# Reading a nanobody interface through its mutations

The surface covered here is a patch of helices and loops on a PTS EIIA type-2 domain-containing protein from Lacticaseibacillus, and the binder is a nanobody. All structures and outcomes are computed rather than measured, with each mutation's effect inferred from how a prediction model rates the interface.

Target sequence: MLATYTNLNAISTNQDYSTASTALHAAGTLLERGGFSNPAYTDAILDNYQHNGAYFVIAPGIALPHARPIGVLKSGISILTLKTPLDFGNTANGPADLIVALAATGNNDHLALLSQLVTTLSDRWRYQQLVAAESAAALYQLLE

Starting nanobody: EVQLVESGGGLVQAGGSLRLSCVASGIKRLSPTMAWYRQPPGNERDWVATIIDEVTLYADSVKGRFTVSRDNAKNTLYLQMNSLEPEDTATYYCWDNRRRIWGQGTLVTVSS

In silico complex, binder last:
Amino acid sequence: MLATYTNLNAISTNQDYSTASTALHAAGTLLERGGFSNPAYTDAILDNYQHNGAYFVIAPGIALPHARPIGVLKSGISILTLKTPLDFGNTANGPADLIVALAATGNNDHLALLSQLVTTLSDRWRYQQLVAAESAAALYQLLE
Amino acid sequence: EVQLVESGGGLVQAGGSLRLSCVASGIKRLSPTMAWYRQPPGNERDWVATIIDEVTLYADSVKGRFTVSRDNAKNTLYLQMNSLEPEDTATYYCWDNRRRIWGQGTLVTVSS
Repeated sequence: MLATYTNLNAISTNQDYSTASTALHAAGTLLERGGFSNPAYTDAILDNYQHNGAYFVIAPGIALPHARPIGVLKSGISILTLKTPLDFGNTANGPADLIVALAATGNNDHLALLSQLVTTLSDRWRYQQLVAAESAAALYQLLE
Repeated sequence: EVQLVESGGGLVQAGGSLRLSCVASGIKRLSPTMAWYRQPPGNERDWVATIIDEVTLYADSVKGRFTVSRDNAKNTLYLQMNSLEPEDTATYYCWDNRRRIWGQGTLVTVSS
């Protein structure tokens, strides 16, 4: 269950950001507040975006920022939803309003997190529920 | 030069099946994240499916009917399309998400 990989400190809903970098910084900071990482991982996510572009936008609406596990303390996710979908520069998938940053301590945890997340989001109705949640608590209950 | 070349399109009757292939050349291996898109006549390009390593994600309109898969040894991405409907008529495109390159497309026409 995704709820076991996050907590209320790592979830922020209905936010607005003017740039991709500020949104990614916020997603990384949420991982820090949740106890999953330190600031080095947030820097690694931003560096990965700078060098590799928006490869983490995997489908319309959905971004999964991640990096090599520099500064990862334990495996988990942050969840950031936006009022207005933000353009990260992925011309194939367009903008995203659900941003889930992944922190994993090893390859097995990374695959397990990714599999559970994609299974949850494979139902586009479920995606719509997550982006419509009005609070971190409401969003968290959808993951249970 | 990195190229993605789709094939397997054609004319098929409603209820039929087709298997599309996307062969990548000029690279050692496919990116972990690959996708299929389609562009119906006169419309924008729509997302169809994404594969991340071995994990798959589908648009609601094709879920249960289409299956994306990959063969990394052959640098090939596949789209198995079953129970085809006239609304599936489109040019289908392969997308390499990391390299940000498109294939040239393969036309699928589903007749009633």

Each design makes one binder mutation in the template, meaning the best design so far. Residues are numbered sequentially along each chain, without an antibody numbering scheme.

## Design 1: T50I

Q: Could T50I, in CDR2, give the binder a tighter hold on the target?

A: No, the predicted hold is looser. Isoleucine replaces threonine's hydroxyl with hydrocarbon, but neither version docks convincingly, so contacts cannot explain the difference. The starting sequence remains the template.

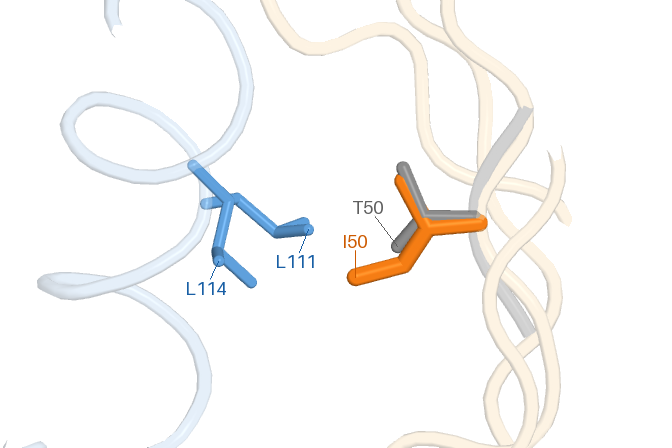
T50I near target L111 and L114, with the old binder laid onto the new pose, the old side chain gray, the new one orange and target residues blue. Only one of the repeated predictions is pictured each time, with dashes for its possible hydrogen bonds; a bond that most other predictions lack is treated as absent in the text.

## Design 2: V55F

Q: How does V55F, in CDR2, compare with the template in affinity?

A: It is predicted to outperform it by a wide margin. With valine the placement is uncertain, whereas phenylalanine settles against the target helix at L114, S115 and V118. The broad ring plausibly anchors the binder on this mostly nonpolar patch. V55F is carried forward.

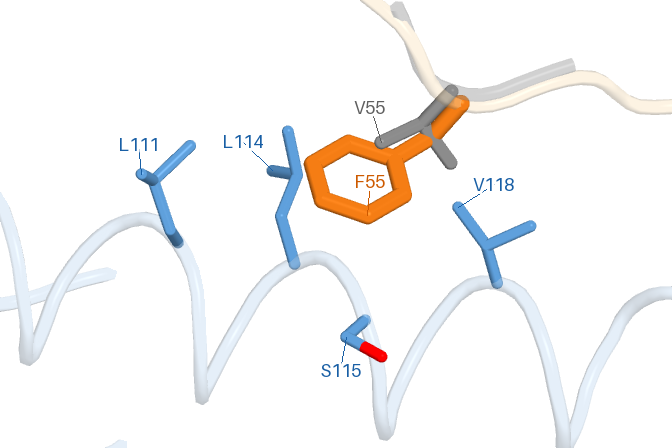
V55F with target L111, L114, S115 and V118.

## Design 3: L57V

Q: Should we worry that L57V, in CDR2, might wreck binding?

A: Yes, binding is predicted to worsen sharply. Leucine rests on target V118 and L121, and with valine the model no longer places the binder reliably. The shorter side chain probably cannot span that gap, so leucine stays.

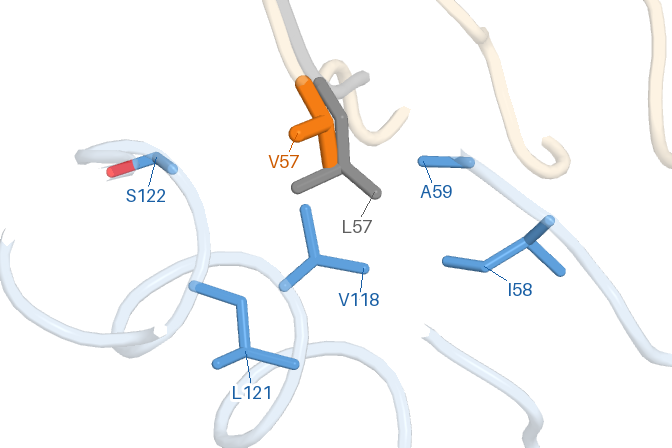
L57V with target I58, A59, V118, L121 and S122.

## Design 4: D53E

Q: Might D53E, in CDR2, tighten the binder's grip?

A: Yes, the modelled grip is much tighter. Aspartate makes no consistent contact, while glutamate lies against target L111. The charge is unchanged, so the gain likely comes from the reach of one extra methylene. D53E joins the template.

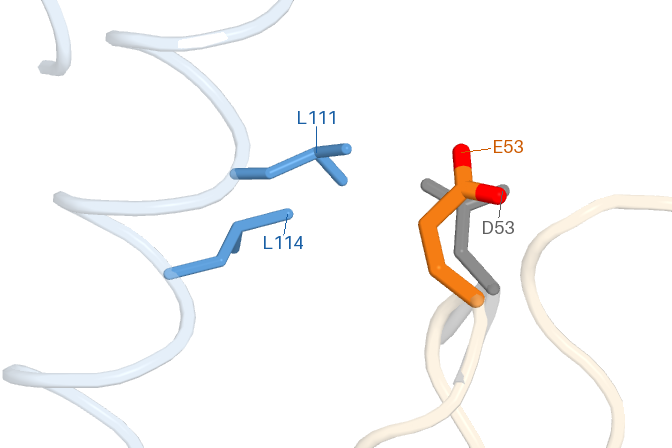
D53E with target L111 and L114.

## Design 5: T50L

Q: Where does T50L stand against the template in affinity?

A: It falls far short in the prediction. In the current template, threonine both touches target I58 and hydrogen-bonds to its backbone. Leucine is bulkier and lacks a hydroxyl, which may explain why no dependable binding arrangement remains. Threonine stays.

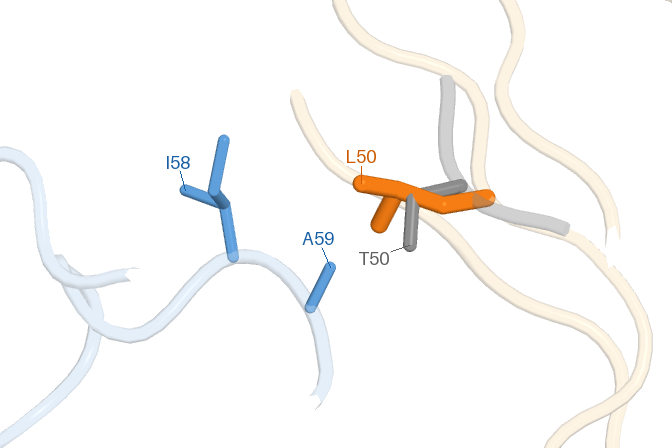
T50L with target I58 and A59.

## Design 6: T50R

Q: Is there reason to fear that T50R harms binding?

A: Yes, a large loss is predicted. Threonine's close fit to target I58 gives way to an uncertain pose. Arginine can donate hydrogen bonds but is long and charged, suggesting that this site needs small size as well as polarity. The mutation is dropped.

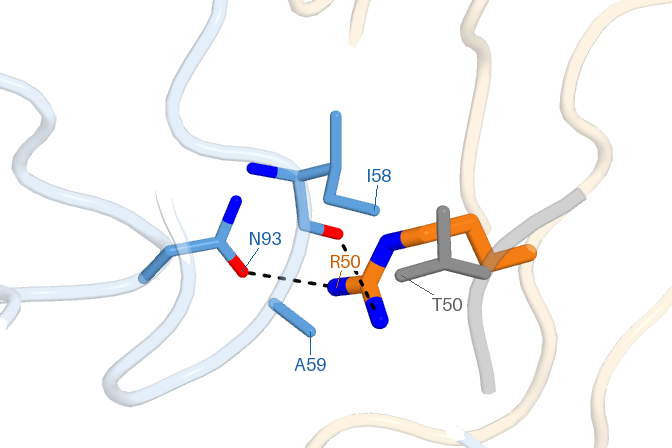
T50R with target I58, A59 and N93.

## Design 7: L30A

Q: Could L30A, in CDR1, strengthen the hold?

A: Yes, a stronger hold is predicted. Neither leucine nor the smaller alanine makes lasting contact with the target, so the contacts leave this gain unexplained. L30A is carried forward.

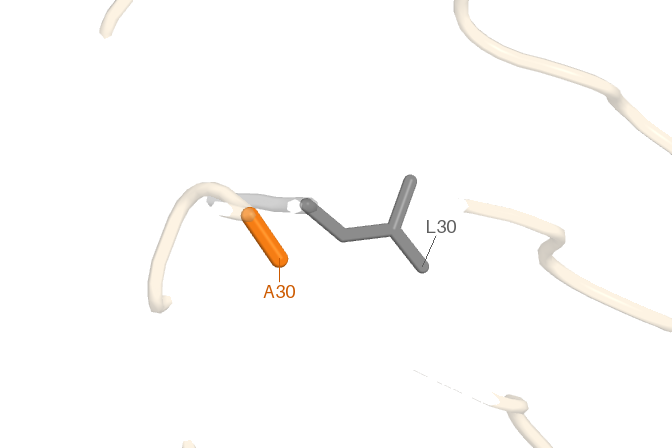
L30A, with no target residue close enough to draw.

## Design 8: N97D

Q: How does the affinity of N97D, in CDR3, compare with the template's?

A: It is computed to be far weaker. Asparagine hydrogen-bonds to the backbone of target Y55 and V57, and to N90 and N93. Aspartate still touches Y55 but keeps only the N90 bond, and binder T33 loses contact with target I58. Replacing an amide that donates hydrogen bonds with a charged acceptor probably unravels the network. Asparagine stays.

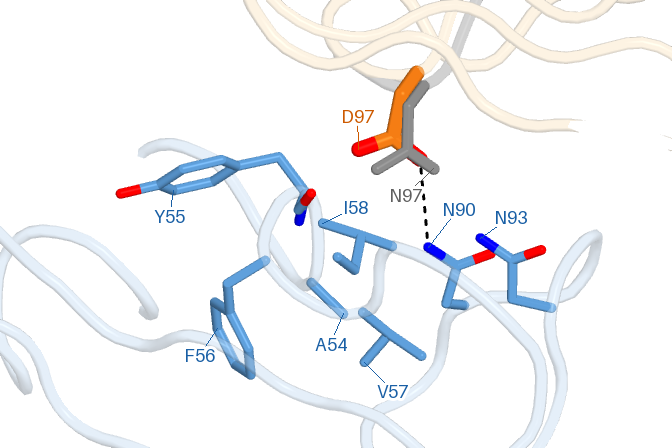
N97D amid target A54 to I58, N90 and N93.

## Design 9: R100Q

Q: Should we be concerned that R100Q, in CDR3, might spoil binding?

A: No, it is expected to enhance it. Arginine only grazes target N52 and G53, whereas glutamine sits against N90 and hydrogen-bonds to the T91 backbone. A neutral side chain seems to settle more readily on this loop. R100Q joins the template.

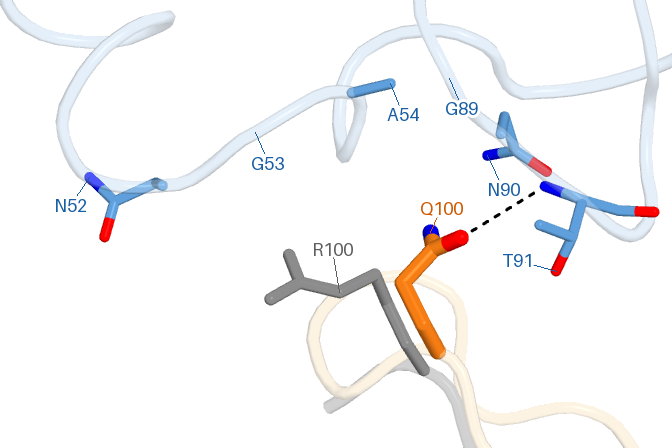
R100Q with target N52 to A54 and G89 to T91.

## Design 10: Y58K

Q: Might Y58K, just past the CDR2 hairpin, secure a firmer hold?

A: No, the predicted hold stays similar. Tyrosine brushes target S122 and R124, and lysine brushes only S122. With so little contact, trading a ring for a positive charge apparently matters little. The template keeps tyrosine.

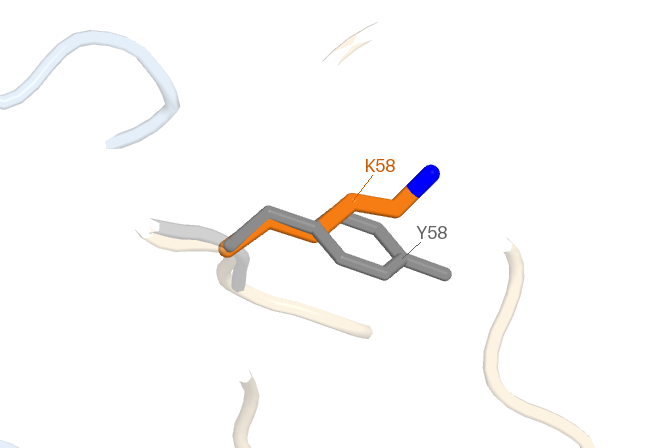
Y58K, with no target residue near enough to show.

## Design 11: R98L

Q: How does R98L, in CDR3, measure up to the template in affinity?

A: The two match closely in the prediction. Arginine's hydrogen bond to target N52 gives way to leucine's faint contact with Y55, and binder Q100 loses its bond to the target T91 backbone. Neither bond appears essential. The template is unchanged.

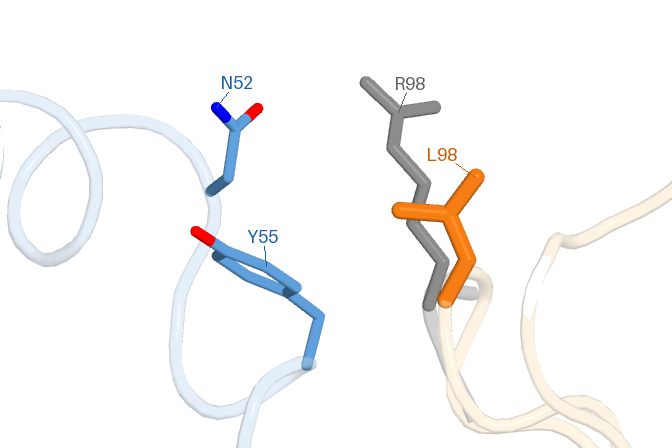
R98L with target N52 and Y55.

## Design 12: I52R

Q: Is I52R, in CDR2, a threat to binding?

A: Yes, predicted binding drops steeply. Isoleucine lies against target L114, while arginine instead hydrogen-bonds to H66. Binder E53 and L57 lose their respective contacts with target L111 and V118, and binder Y37 loses its bond to the target N93 backbone. A long, charged residue on this nonpolar patch seems to unseat its neighbours. Isoleucine stays.

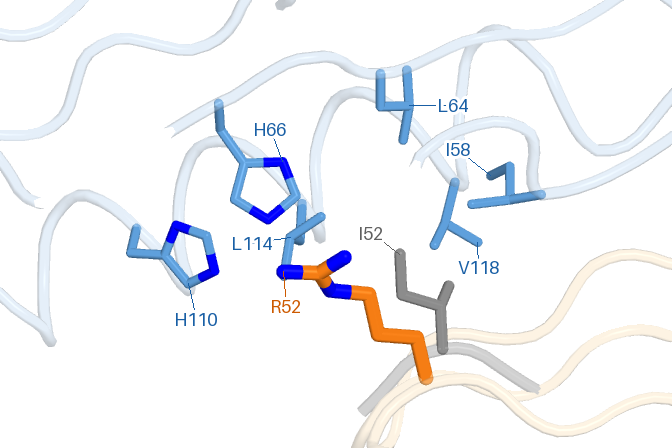
I52R with target I58, L64, H66, H110, L114 and V118.

## Design 13: L57F

Q: Could L57F give the binder a tighter hold?

A: No, the modelled hold is looser. Phenylalanine keeps leucine's contact with target V118 and adds I58, A59 and S122, but gives up L121. Binder D60 also loses its hydrogen bond to the target R124 backbone. Taken with L57V, this suggests that fit matters more than bulk here. Leucine is retained.

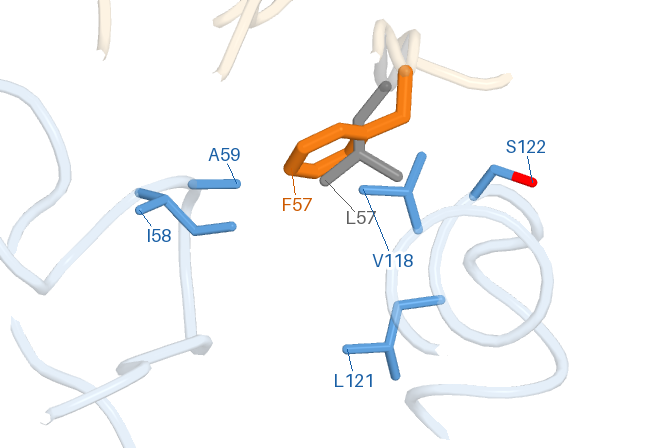
L57F with target I58, A59, V118, L121 and S122.

## Design 14: N97I

Q: How does N97I fare against the template in affinity?

A: It is predicted to fall well short. Isoleucine trades asparagine's hydrogen bonds for nonpolar contact with target Y55 and I58. Binder I52 gains contact with target I58 as binder T33 loses it, and binder Y37 loses its bonds to the target backbone at A92 and N93. Packing apparently cannot replace the polar network, so the template stands.

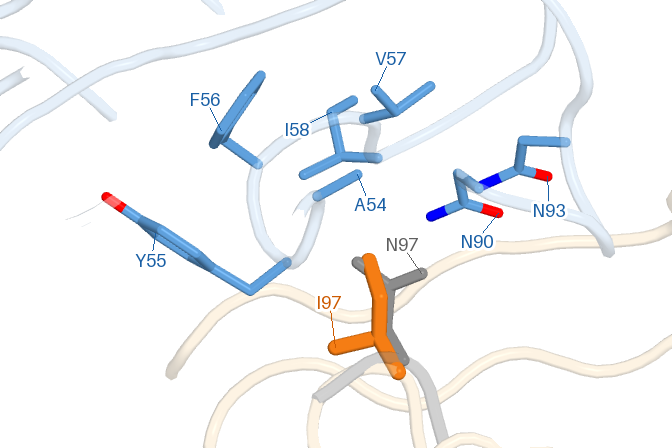
N97I amid target A54 to I58, N90 and N93.

## Design 15: Q100Y

Q: Should we worry about what Q100Y does to binding?

A: No, it leaves predicted binding about the same. Like glutamine, tyrosine touches target N90. It also lies against A54 and hydrogen-bonds to that residue's backbone instead of T91's, which looks like an even exchange. The template keeps glutamine.

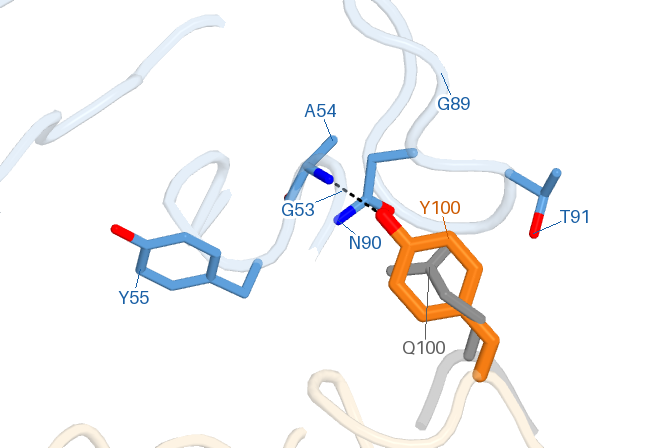
Q100Y with target G53 to Y55 and G89 to T91.

## Design 16: N97Y

Q: Might N97Y improve the binder's grip?

A: No, the computed grip is far looser. Asparagine links the target loop bearing Y55 and V57 to the one bearing N90 and N93, but with tyrosine no trustworthy pose emerges. The ring is probably too large, and its hydroxyl a poor substitute for the amide. Asparagine remains.

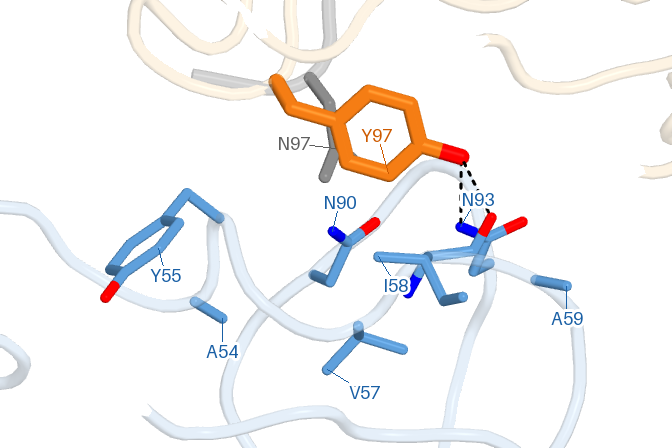
N97Y with target A54, Y55, V57 to A59, N90 and N93.

## Design 17: N97D

Q: With Q100 now in the binder, how does N97D compare with the template?

A: Its predicted affinity is again far lower. Aspartate touches target Y55 and keeps only the hydrogen bond to N90. Binder T33 loses target I58, and binder Q100 loses its bond to the target T91 backbone. The amide still seems necessary, and it stays.

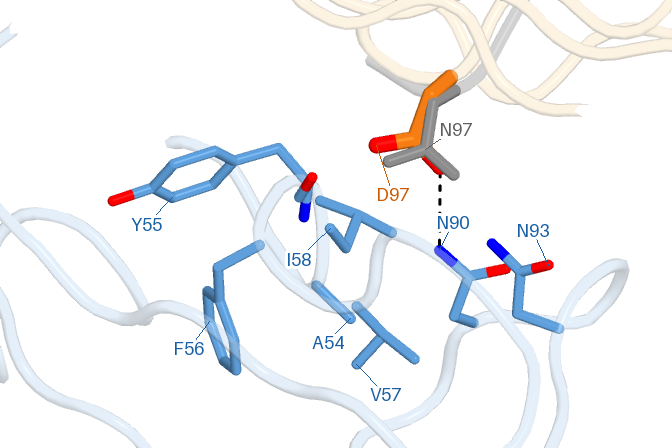
N97D in the newer template, amid target A54 to I58, N90 and N93.

## Design 18: T50L

Q: With A30 and Q100 in the binder, should we worry about T50L?

A: Yes, binding is once more predicted to worsen greatly. Threonine's packing and backbone hydrogen bond at target I58 give way to an unreliable pose, so the gains elsewhere do not make up for it. Threonine stays.

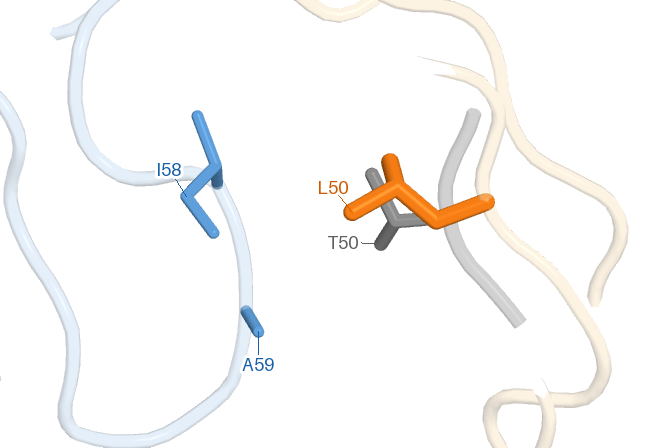
T50L in the newer template, with target I58 and A59.

## The resulting nanobody

The best design overall is design 9, which carries L30A, D53E, V55F and R100Q. Its interface is modelled with confidence, and its predicted binding is far better than the start's.

Final sequence: EVQLVESGGGLVQAGGSLRLSCVASGIKRASPTMAWYRQPPGNERDWVATIIEEFTLYADSVKGRFTVSRDNAKNTLYLQMNSLEPEDTATYYCWDNRRQIWGQGTLVTVSS

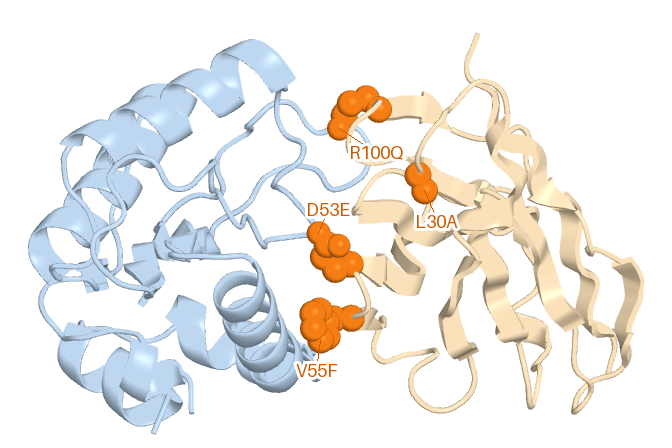
The whole final complex, with the target pale blue, the binder pale orange and side chains that differ from the start as orange spheres.

## What this target wants from a binder

Along the target helix from L111 to L121, the predictions favor well-fitted nonpolar contact: an aromatic ring at binder position 55, isoleucine at 52 and leucine at 57, with glutamate at 53 long enough to reach target L111.

On the target loops, they favor compact polar side chains that hydrogen-bond to backbone. Binder T50 meets target I58, and the amide of binder N97 bridges two loops. Binder position 100 accepts glutamine or tyrosine, while 58 and 98 tolerate the substitutions tried. Alanine is preferred to leucine at binder position 30, for no evident structural reason.

The binder's framework also makes contact, though these positions are untested. Binder Y37 and W102 meet target A92, binder W47 lies on target A59, P60 and R124, and binder D60 and K63 bond to the target backbone at R124 and S122, respectively.

The predictions argue against larger side chains at binder position 50, arginine at 52, shrinking or enlarging L57, and exchanging the amide at 97 for an acidic, nonpolar or aromatic group.